# Building a minibinder along a strand edge of threonine synthase

An exposed β-strand poses a two-part chemical problem. Its backbone amides and carbonyls need partners in the right register, while the side chains around it need a surface matching their shape and charge. This site on threonine synthase offers such an edge, flanked by hydrophobic patches and charged residues, and the binder has 63 residues with which to meet it. Nothing here is measured at the bench: all structures and effects on binding are a model's predictions.

Target sequence: MWKGLLAEYKEFLPITEKTPSLTLHEGNTPLVLLENLSKRWGVTIYGKIEGANPTGSFKDRGMVMAVAKAKEAGSGAIICASTGNTSASAAAYAARAGLSCIVIIPNGKIAYGKLAQAVMYGAEIISIDGNFDHALQIVRKLSGSSPITLVNSVNPYRIEGQKTAAFEILEKRRIF

Starting binder: MISYFDELKAGDIVVVPVETPDDDVILVIKVDKPGNAKELVEEILGDPVFQEEIDEPKELVRQ

In silico complex, binder last:
Amino acid sequence: MWKGLLAEYKEFLPITEKTPSLTLHEGNTPLVLLENLSKRWGVTIYGKIEGANPTGSFKDRGMVMAVAKAKEAGSGAIICASTGNTSASAAAYAARAGLSCIVIIPNGKIAYGKLAQAVMYGAEIISIDGNFDHALQIVRKLSGSSPITLVNSVNPYRIEGQKTAAFEILEKRRIF
Amino acid sequence: MISYFDELKAGDIVVVPVETPDDDVILVIKVDKPGNAKELVEEILGDPVFQEEIDEPKELVRQ
Repeated sequence: MWKGLLAEYKEFLPITEKTPSLTLHEGNTPLVLLENLSKRWGVTIYGKIEGANPTGSFKDRGMVMAVAKAKEAGSGAIICASTGNTSASAAAYAARAGLSCIVIIPNGKIAYGKLAQAVMYGAEIISIDGNFDHALQIVRKLSGSSPITLVNSVNPYRIEGQKTAAFEILEKRRIF
Repeated sequence: MISYFDELKAGDIVVVPVETPDDDVILVIKVDKPGNAKELVEEILGDPVFQEEIDEPKELVRQ
């Protein structure tokens, strides 16, 4: 049984004895030959189907690591500024980890379907007057002064988790 | 969007993350001849199948 990214790739991730066993069984996504596109461009093109992740996107790879590290650090909540896949992923992983999830958005910047998904996972949505720069300033300020972890792409654990897509591609290299 | 790049040689593999509203896919491209990786990737991403890509608004991608 696939155990999720943190368990399967622990030797390559910044996992300590205090890092919780967080998962929604993310990763292990299909690698599919794209025959029509390959013929059109005269090269062999595969698609690794990141839409098969638990919340529907590549974001789950980084979020599982970022949220696990947030819980390890003693945060009670995570926060992000996002109207898309980041907010949906953050909300789902926070819920799984037993953390509150706060999503800051500019008024009028709602990506309706993904925001609804975040709300269904239990995220608190806070709309602000201003633009994205203002939302990000609020996110940075709150995470700097409170036990709240910022999980936007600037969080370095996002990159650590995202590397697992490359690990999976390398494990399939015999196909190439 | 992947940053590029050195000269490709035959057998090289190029990994390109692509997000769209309907798909979330990473392209894995096996190169069959030497060439410029940036030019190859730019040509493929110009395919109509990727033209309706919805990025997060630019103010959000700096998150």

At the start, the binder's second strand pairs with the target through backbone hydrogen bonds, from binder D24 beside target E50 and G51 to binder K30 beside target T44. The binder's first strand reaches target K59, I169 and F176, while its two helices and their connecting loop cover target L37, R40 and W41. Every mutation below is in the binder.

## Step 1: E43K and L60Y

Computed for E43K with L60Y: tighter binding than the starting design. In the first helix, lysine lies against the target's W41, as glutamate did. In the second, leucine touched the target's F132, whereas tyrosine rests on target P30 and V32, a nonpolar surface suited to a ring. The binder settles differently, bringing its V49 and E53 against the target's L34–R40 stretch. Neither mutation can take sole credit, and both are carried forward.

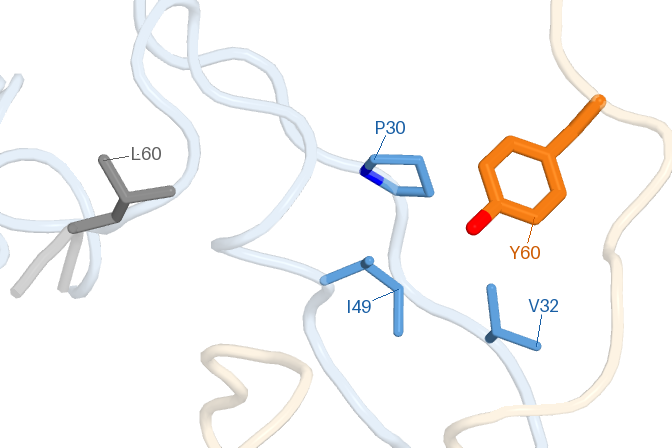
L60Y near target P30, V32 and I49, with the old binder overlaid on the new pose, the old side chain gray, the new one orange and target residues blue. Throughout, dashed lines are the polar contacts of just the one model drawn; the text counts only contacts that most of the models share.

## Step 2: G35S and R62L

For G35S with R62L, predicted binding is on a par with the best design so far. Neither loop position 35 nor position 62, at the end of the second helix, keeps hold of the target before or after, which may explain the indifference. The pair is left behind.

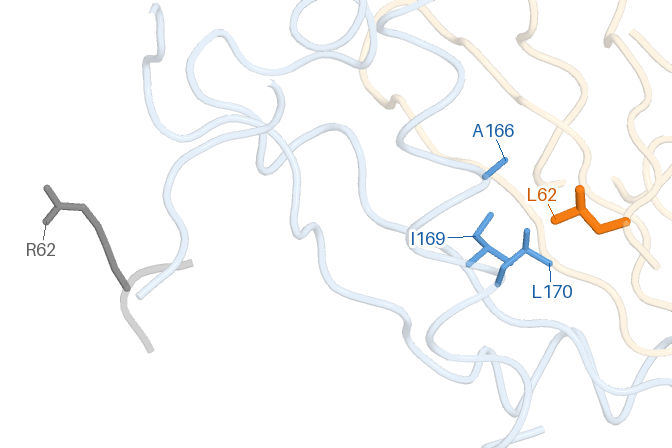
R62L with target A166, I169 and L170, the old binder overlaid on the new pose.

## Step 3: D24N and P57A

Next to the best design so far, the D24N and P57A variant is predicted to bind better. Asparagine preserves the aspartate's contacts, including hydrogen bonds to the backbone of target E50, G51 and F58. It also removes a negative charge beside target E50, possibly easing repulsion.

In the second helix, proline had no lasting target contact, while alanine sits against target V32. Alanine also restores a backbone NH and suits a helix well. Either mutation could account for the gain, and both are kept.

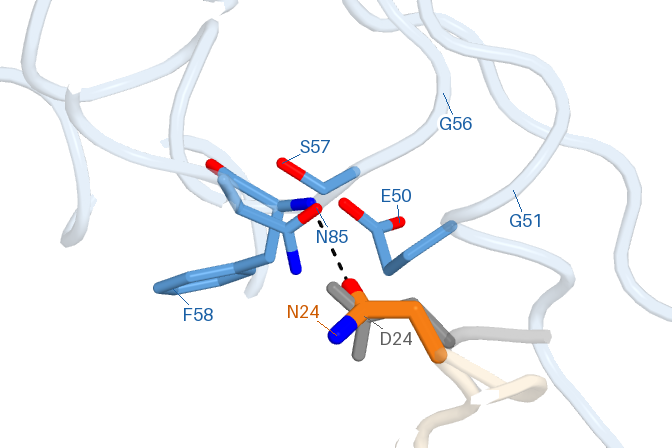
D24N among target E50, G51, G56, S57, F58 and N85.

## Step 4: I44L

Once I44L is made, the binder is expected to grip more loosely than the best design so far. Both isomers contact the target's W41 and I45 from the first helix, but elsewhere some packing disappears, including that of binder D47 against target R40. Moving the side chain's branch point may disturb how this helix and the following loop sit. Isoleucine stays.

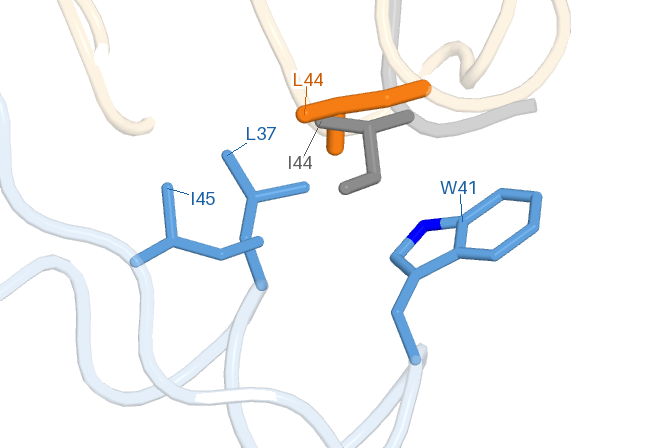
I44L beside target L37, W41 and I45.

## Step 5: E53Y and A57G

Computed for E53Y with A57G: much weaker binding than the best design so far. From the second helix, binder E53 hydrogen-bonds to the backbone of target E35, N36 and L37. These residues begin a helix, where free NH groups welcome a carboxylate. Tyrosine still touches target N36 and L37 but loses those bonds.

Glycine, meanwhile, gives up alanine's contact with target V32 and tends to loosen helices. Both changes plausibly hurt, and neither is kept.

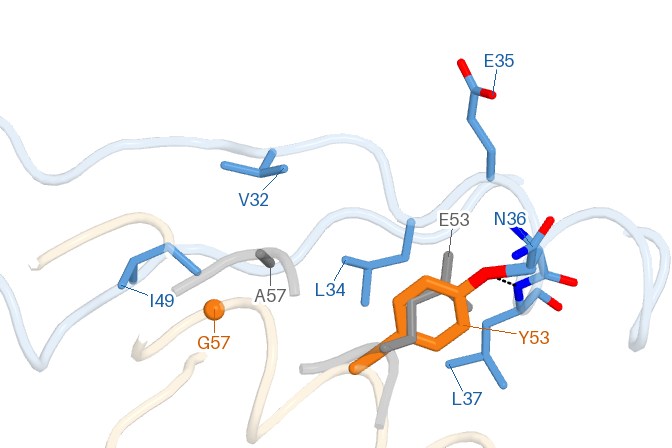
E53Y and A57G with target V32, L34, E35, N36, L37 and I49.

## Step 6: V15F and I26R

With V15F and I26R, the predicted result is a loss relative to the best design so far. On the first strand, phenylalanine keeps valine's contact with target I169 and adds target A165. On the second, arginine maintains the backbone pairing with target K48 and the contact with target F58, but loses isoleucine's packing against target E50.

Binder N24 also lets go of target F58, while binder D22 and D23 find new polar partners. The larger side chains may crowd this end of the sheet, and the pair is discarded.

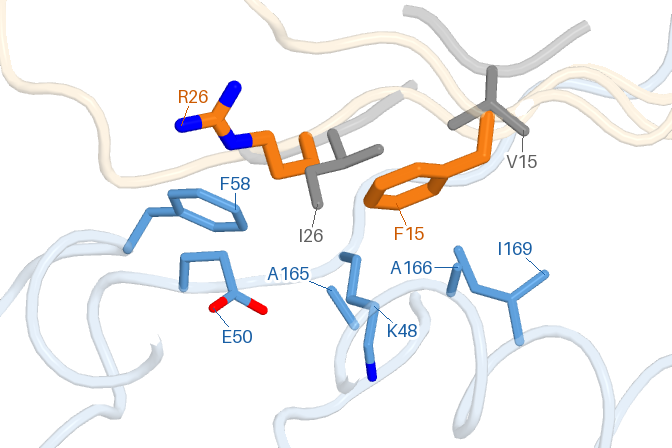
I26R and V15F with target K48, E50, F58, A165, A166 and I169.

## Step 7: V28A and K43A

The V28A and K43A variant is predicted to bind about as well as the best design so far. On the pairing strand, A28 loses valine's contact with target L31 but still bonds to the backbone of target Y46 and touches target I169 and F176. Binder A43 still meets target W41, suggesting that this contact needs neither lysine's length nor its charge. The mutations are tolerated together but not adopted.

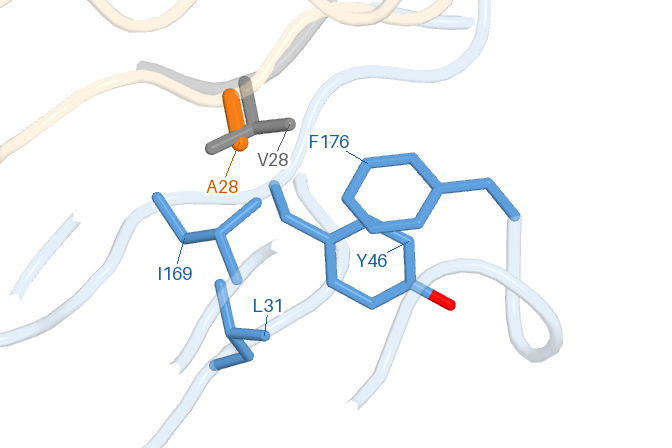
V28A with target L31, Y46, I169 and F176.

## Step 8: L27I

With L27I, the expected grip is about as tight as that of the best design so far. This second-strand leucine only grazes target L34, I45 and Y46, and isoleucine does the same while also brushing target G47. Such light contact probably does little to distinguish the isomers. Leucine remains.

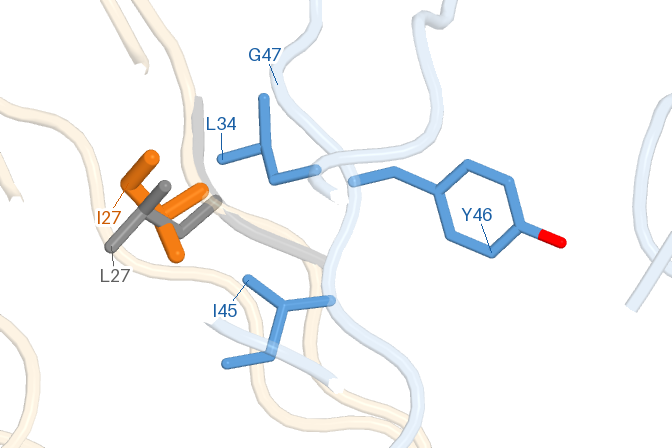
L27I near target L34, I45, Y46 and G47.

## Step 9: I44L and E53Q

Computed for I44L with E53Q: weaker binding than the best design so far. Glutamine retains the glutamate's packing and its hydrogen bonds to the backbone of target E35, N36 and L37, though without the charge. Binder L44 adds target L37 to its contacts, yet binder D47 again loses its packing against target R40. Since I44L is unfavorable alone, this says little against glutamine. Neither is kept.

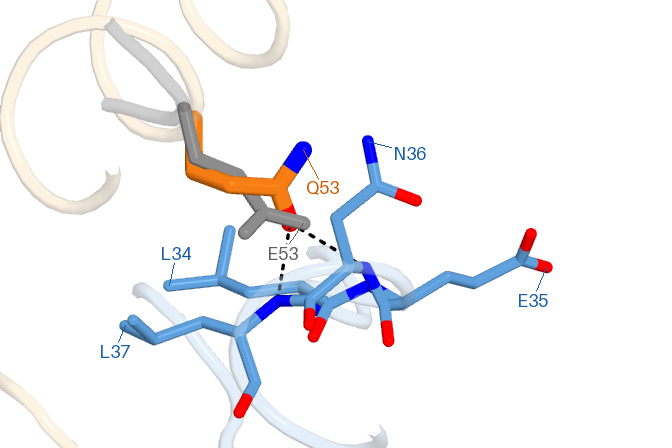
E53Q beside target L34, E35, N36 and L37.

## Step 10: V15L and I44L

For V15L with I44L, predicted binding falls below that of the best design so far. The longer side chain at binder position 15 reaches target A166 as well as I169. Binder L44 again picks up target L37 while the packing between binder D47 and target R40 lapses. I44L could explain the loss, leaving the effect of V15L unresolved. Both are dropped.

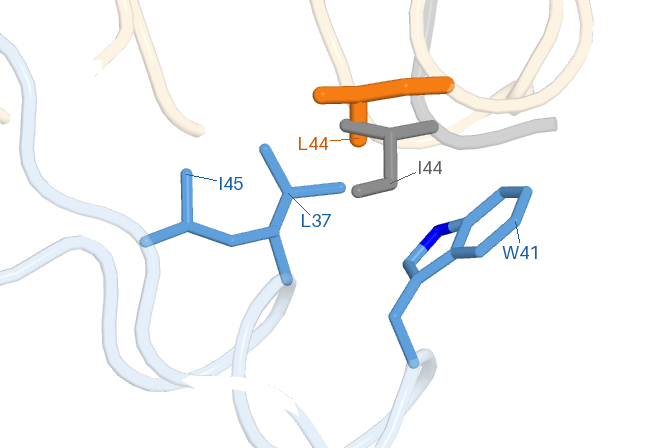
I44L with target L37, W41 and I45.

## Step 11: I13L

Next to the best design so far, the I13L variant is predicted to bind equally well. Either first-strand residue lies against the target's F176, so this ring seems to accept an aliphatic partner without being particular about its branching. Isoleucine is retained.

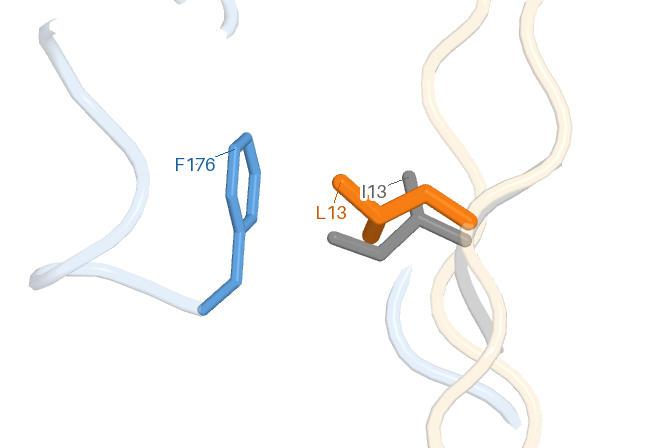
I13L against target F176.

## Step 12: I29K and F50L

Once I29K and F50L are made, the binder is expected to grip far more loosely than the best design so far. On the pairing strand, isoleucine covers target V43 and I45. Lysine keeps only V43 and brings a charge to a hydrophobic patch.

In the second helix, leucine still touches target L37 but offers less surface than phenylalanine, and binder E53 loses its packing against that same residue. Both mutations may weaken the nonpolar seal, and neither goes forward.

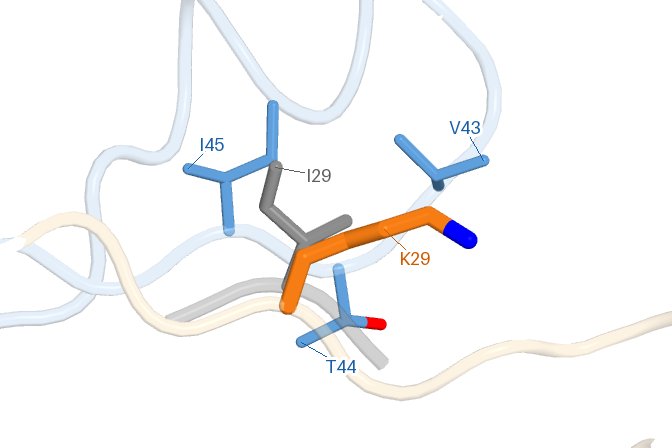
I29K with target V43, T44 and I45.

## Step 13: L40Y and I54V

Computed for L40Y with I54V: weaker binding than the best design so far. In the first helix, tyrosine turns leucine's glancing contact with target V43 into a fuller one. In the second, the shorter valine loses isoleucine's light touch on target L34. Binder D47 also stops packing against target R40. Changing both side-chain volumes may unsettle the helices, though the contacts single out no cause. The pair is set aside.

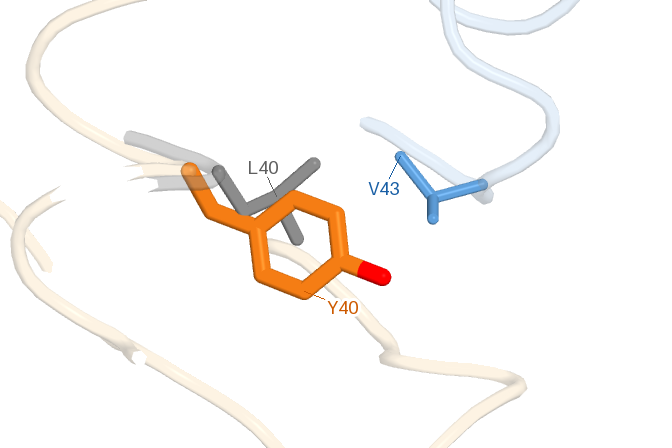
L40Y beside target V43.

## Step 14: V31A and I44L

For V31A with I44L, the predicted result is a large loss against the best design so far. Binder V31, on the second strand, just reaches target V43, and alanine falls short. Binder L44 keeps target W41 and I45, with the familiar loss of packing at target R40.

The drop exceeds that of I44L alone, suggesting that V31 matters more than its faint contact implies, perhaps by supporting the binder's own fold. Neither mutation is kept.

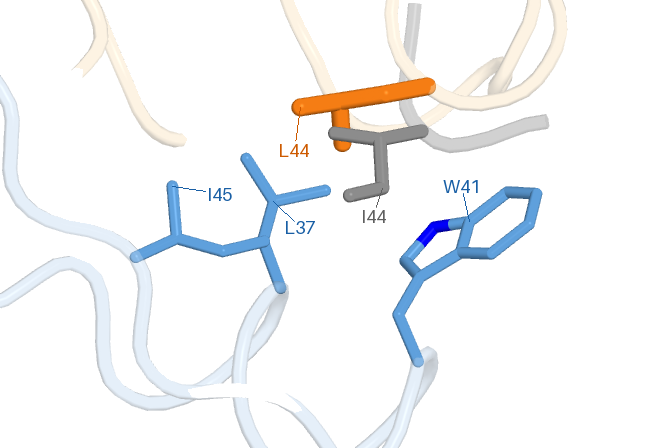
I44L near target L37, W41 and I45.

## Step 15: P17N

The P17N variant is predicted to bind better than the best design so far. This first-strand proline made no persistent target contact, and asparagine only skims target F58, which hardly explains the gain. Removing proline's backbone constraint may let the strands settle more comfortably.

Binder E19 gains a hydrogen bond to target N85, and binder I54 closes on target L34. Binder K30 switches its hydrogen bond from the backbone of target F176 to that of I175. P17N is carried forward.

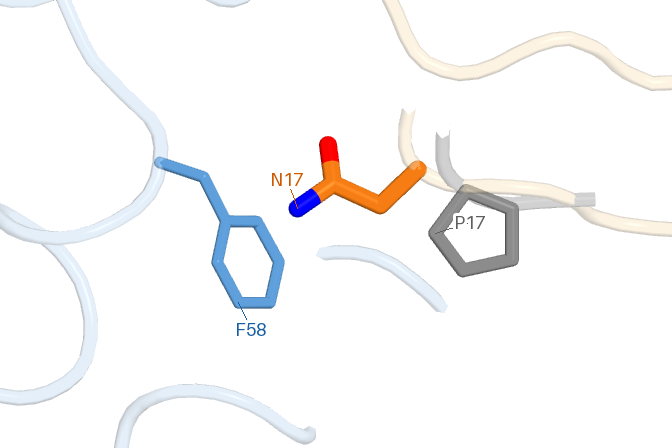
P17N near target F58.

## Step 16: I44L

With I44L on this updated background, the binder is expected to grip more loosely than the best design so far. Leucine touches target L37 as well as W41 and I45, but binder D47 loses its packing against target R40, as in every variant carrying this mutation. The extra hydrophobic contact apparently does not compensate, and isoleucine stays.

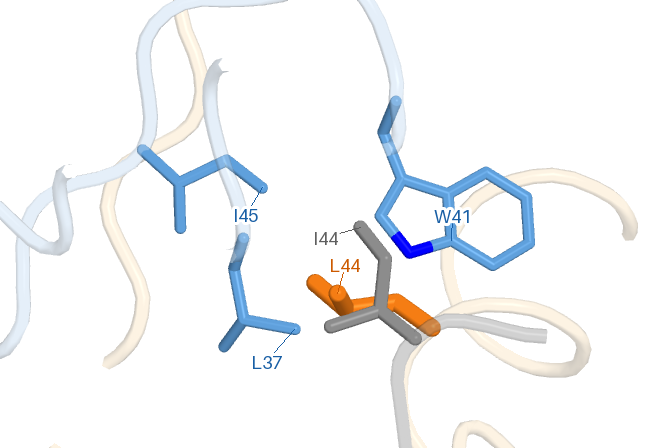
I44L alongside target L37, W41 and I45.

## Step 17: I29F and K58E

Computed for I29F with K58E: weaker binding than the best design so far. Phenylalanine still covers target V43 and I45, but neighboring binder K30 loses its backbone pairing with target T44 and its bond to target I175. The ring may be too bulky for the strands to close. In the second helix, lysine rested against target I49, which the shorter glutamate scarcely reaches. Either could contribute, and both are dropped.

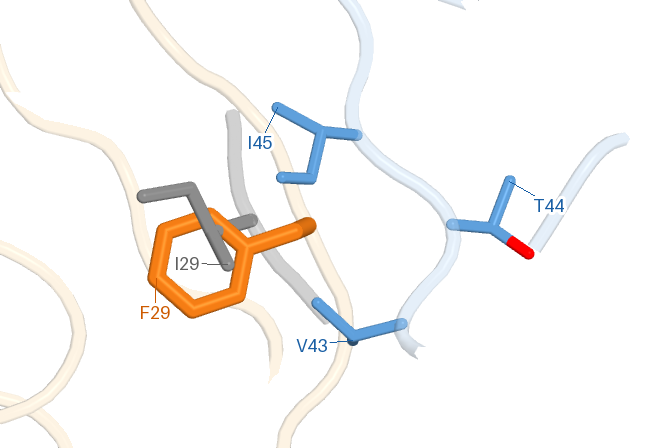
I29F with target V43, T44 and I45.

## What this target wants from a binder

The best design overall comes from step 15 and carries P17N, D24N, E43K, P57A and L60Y. It is predicted to bind far better than the starting design, with a confidently modelled interface.

Final binder: MISYFDELKAGDIVVVNVETPDDNVILVIKVDKPGNAKELVEKILGDPVFQEEIDEAKEYVRQ

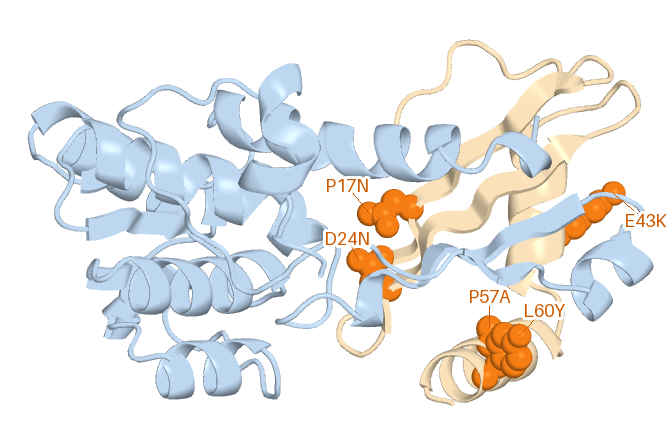
The final complex, with the target pale blue, the binder pale orange and side chains that differ from the start shown as orange spheres.

The predictions favor an intact strand pairing, with binder N24, I26, V28 and K30 bonded to the target backbone between T44 and G51. Around it, they favor aliphatic side chains: binder I26 against target E50 and F58, I29 over target V43 and I45, V31 by target V43, and isoleucine or leucine at binder position 13 against target F176.

On the helical side, the favored binder has I44 against target W41 and I45, F50 on target L37 and a small A57 on target V32. Its polar anchors are D47, bonded to target R40 and W41, and E53, capping the target helix at E35–L37. At the far end of the sheet, binder E19 pairs with target K59 and N85.

The clearest things to avoid are leucine at binder position 44 and proline at 17, since single mutations isolate both. Paired mutations also caution against charge or bulk at binder positions 26 and 29, tyrosine at 53, glycine or proline at 57, and trimming 31 or 50. Extra contacts alone do not ensure better predicted binding, particularly when a neighboring anchor is disturbed.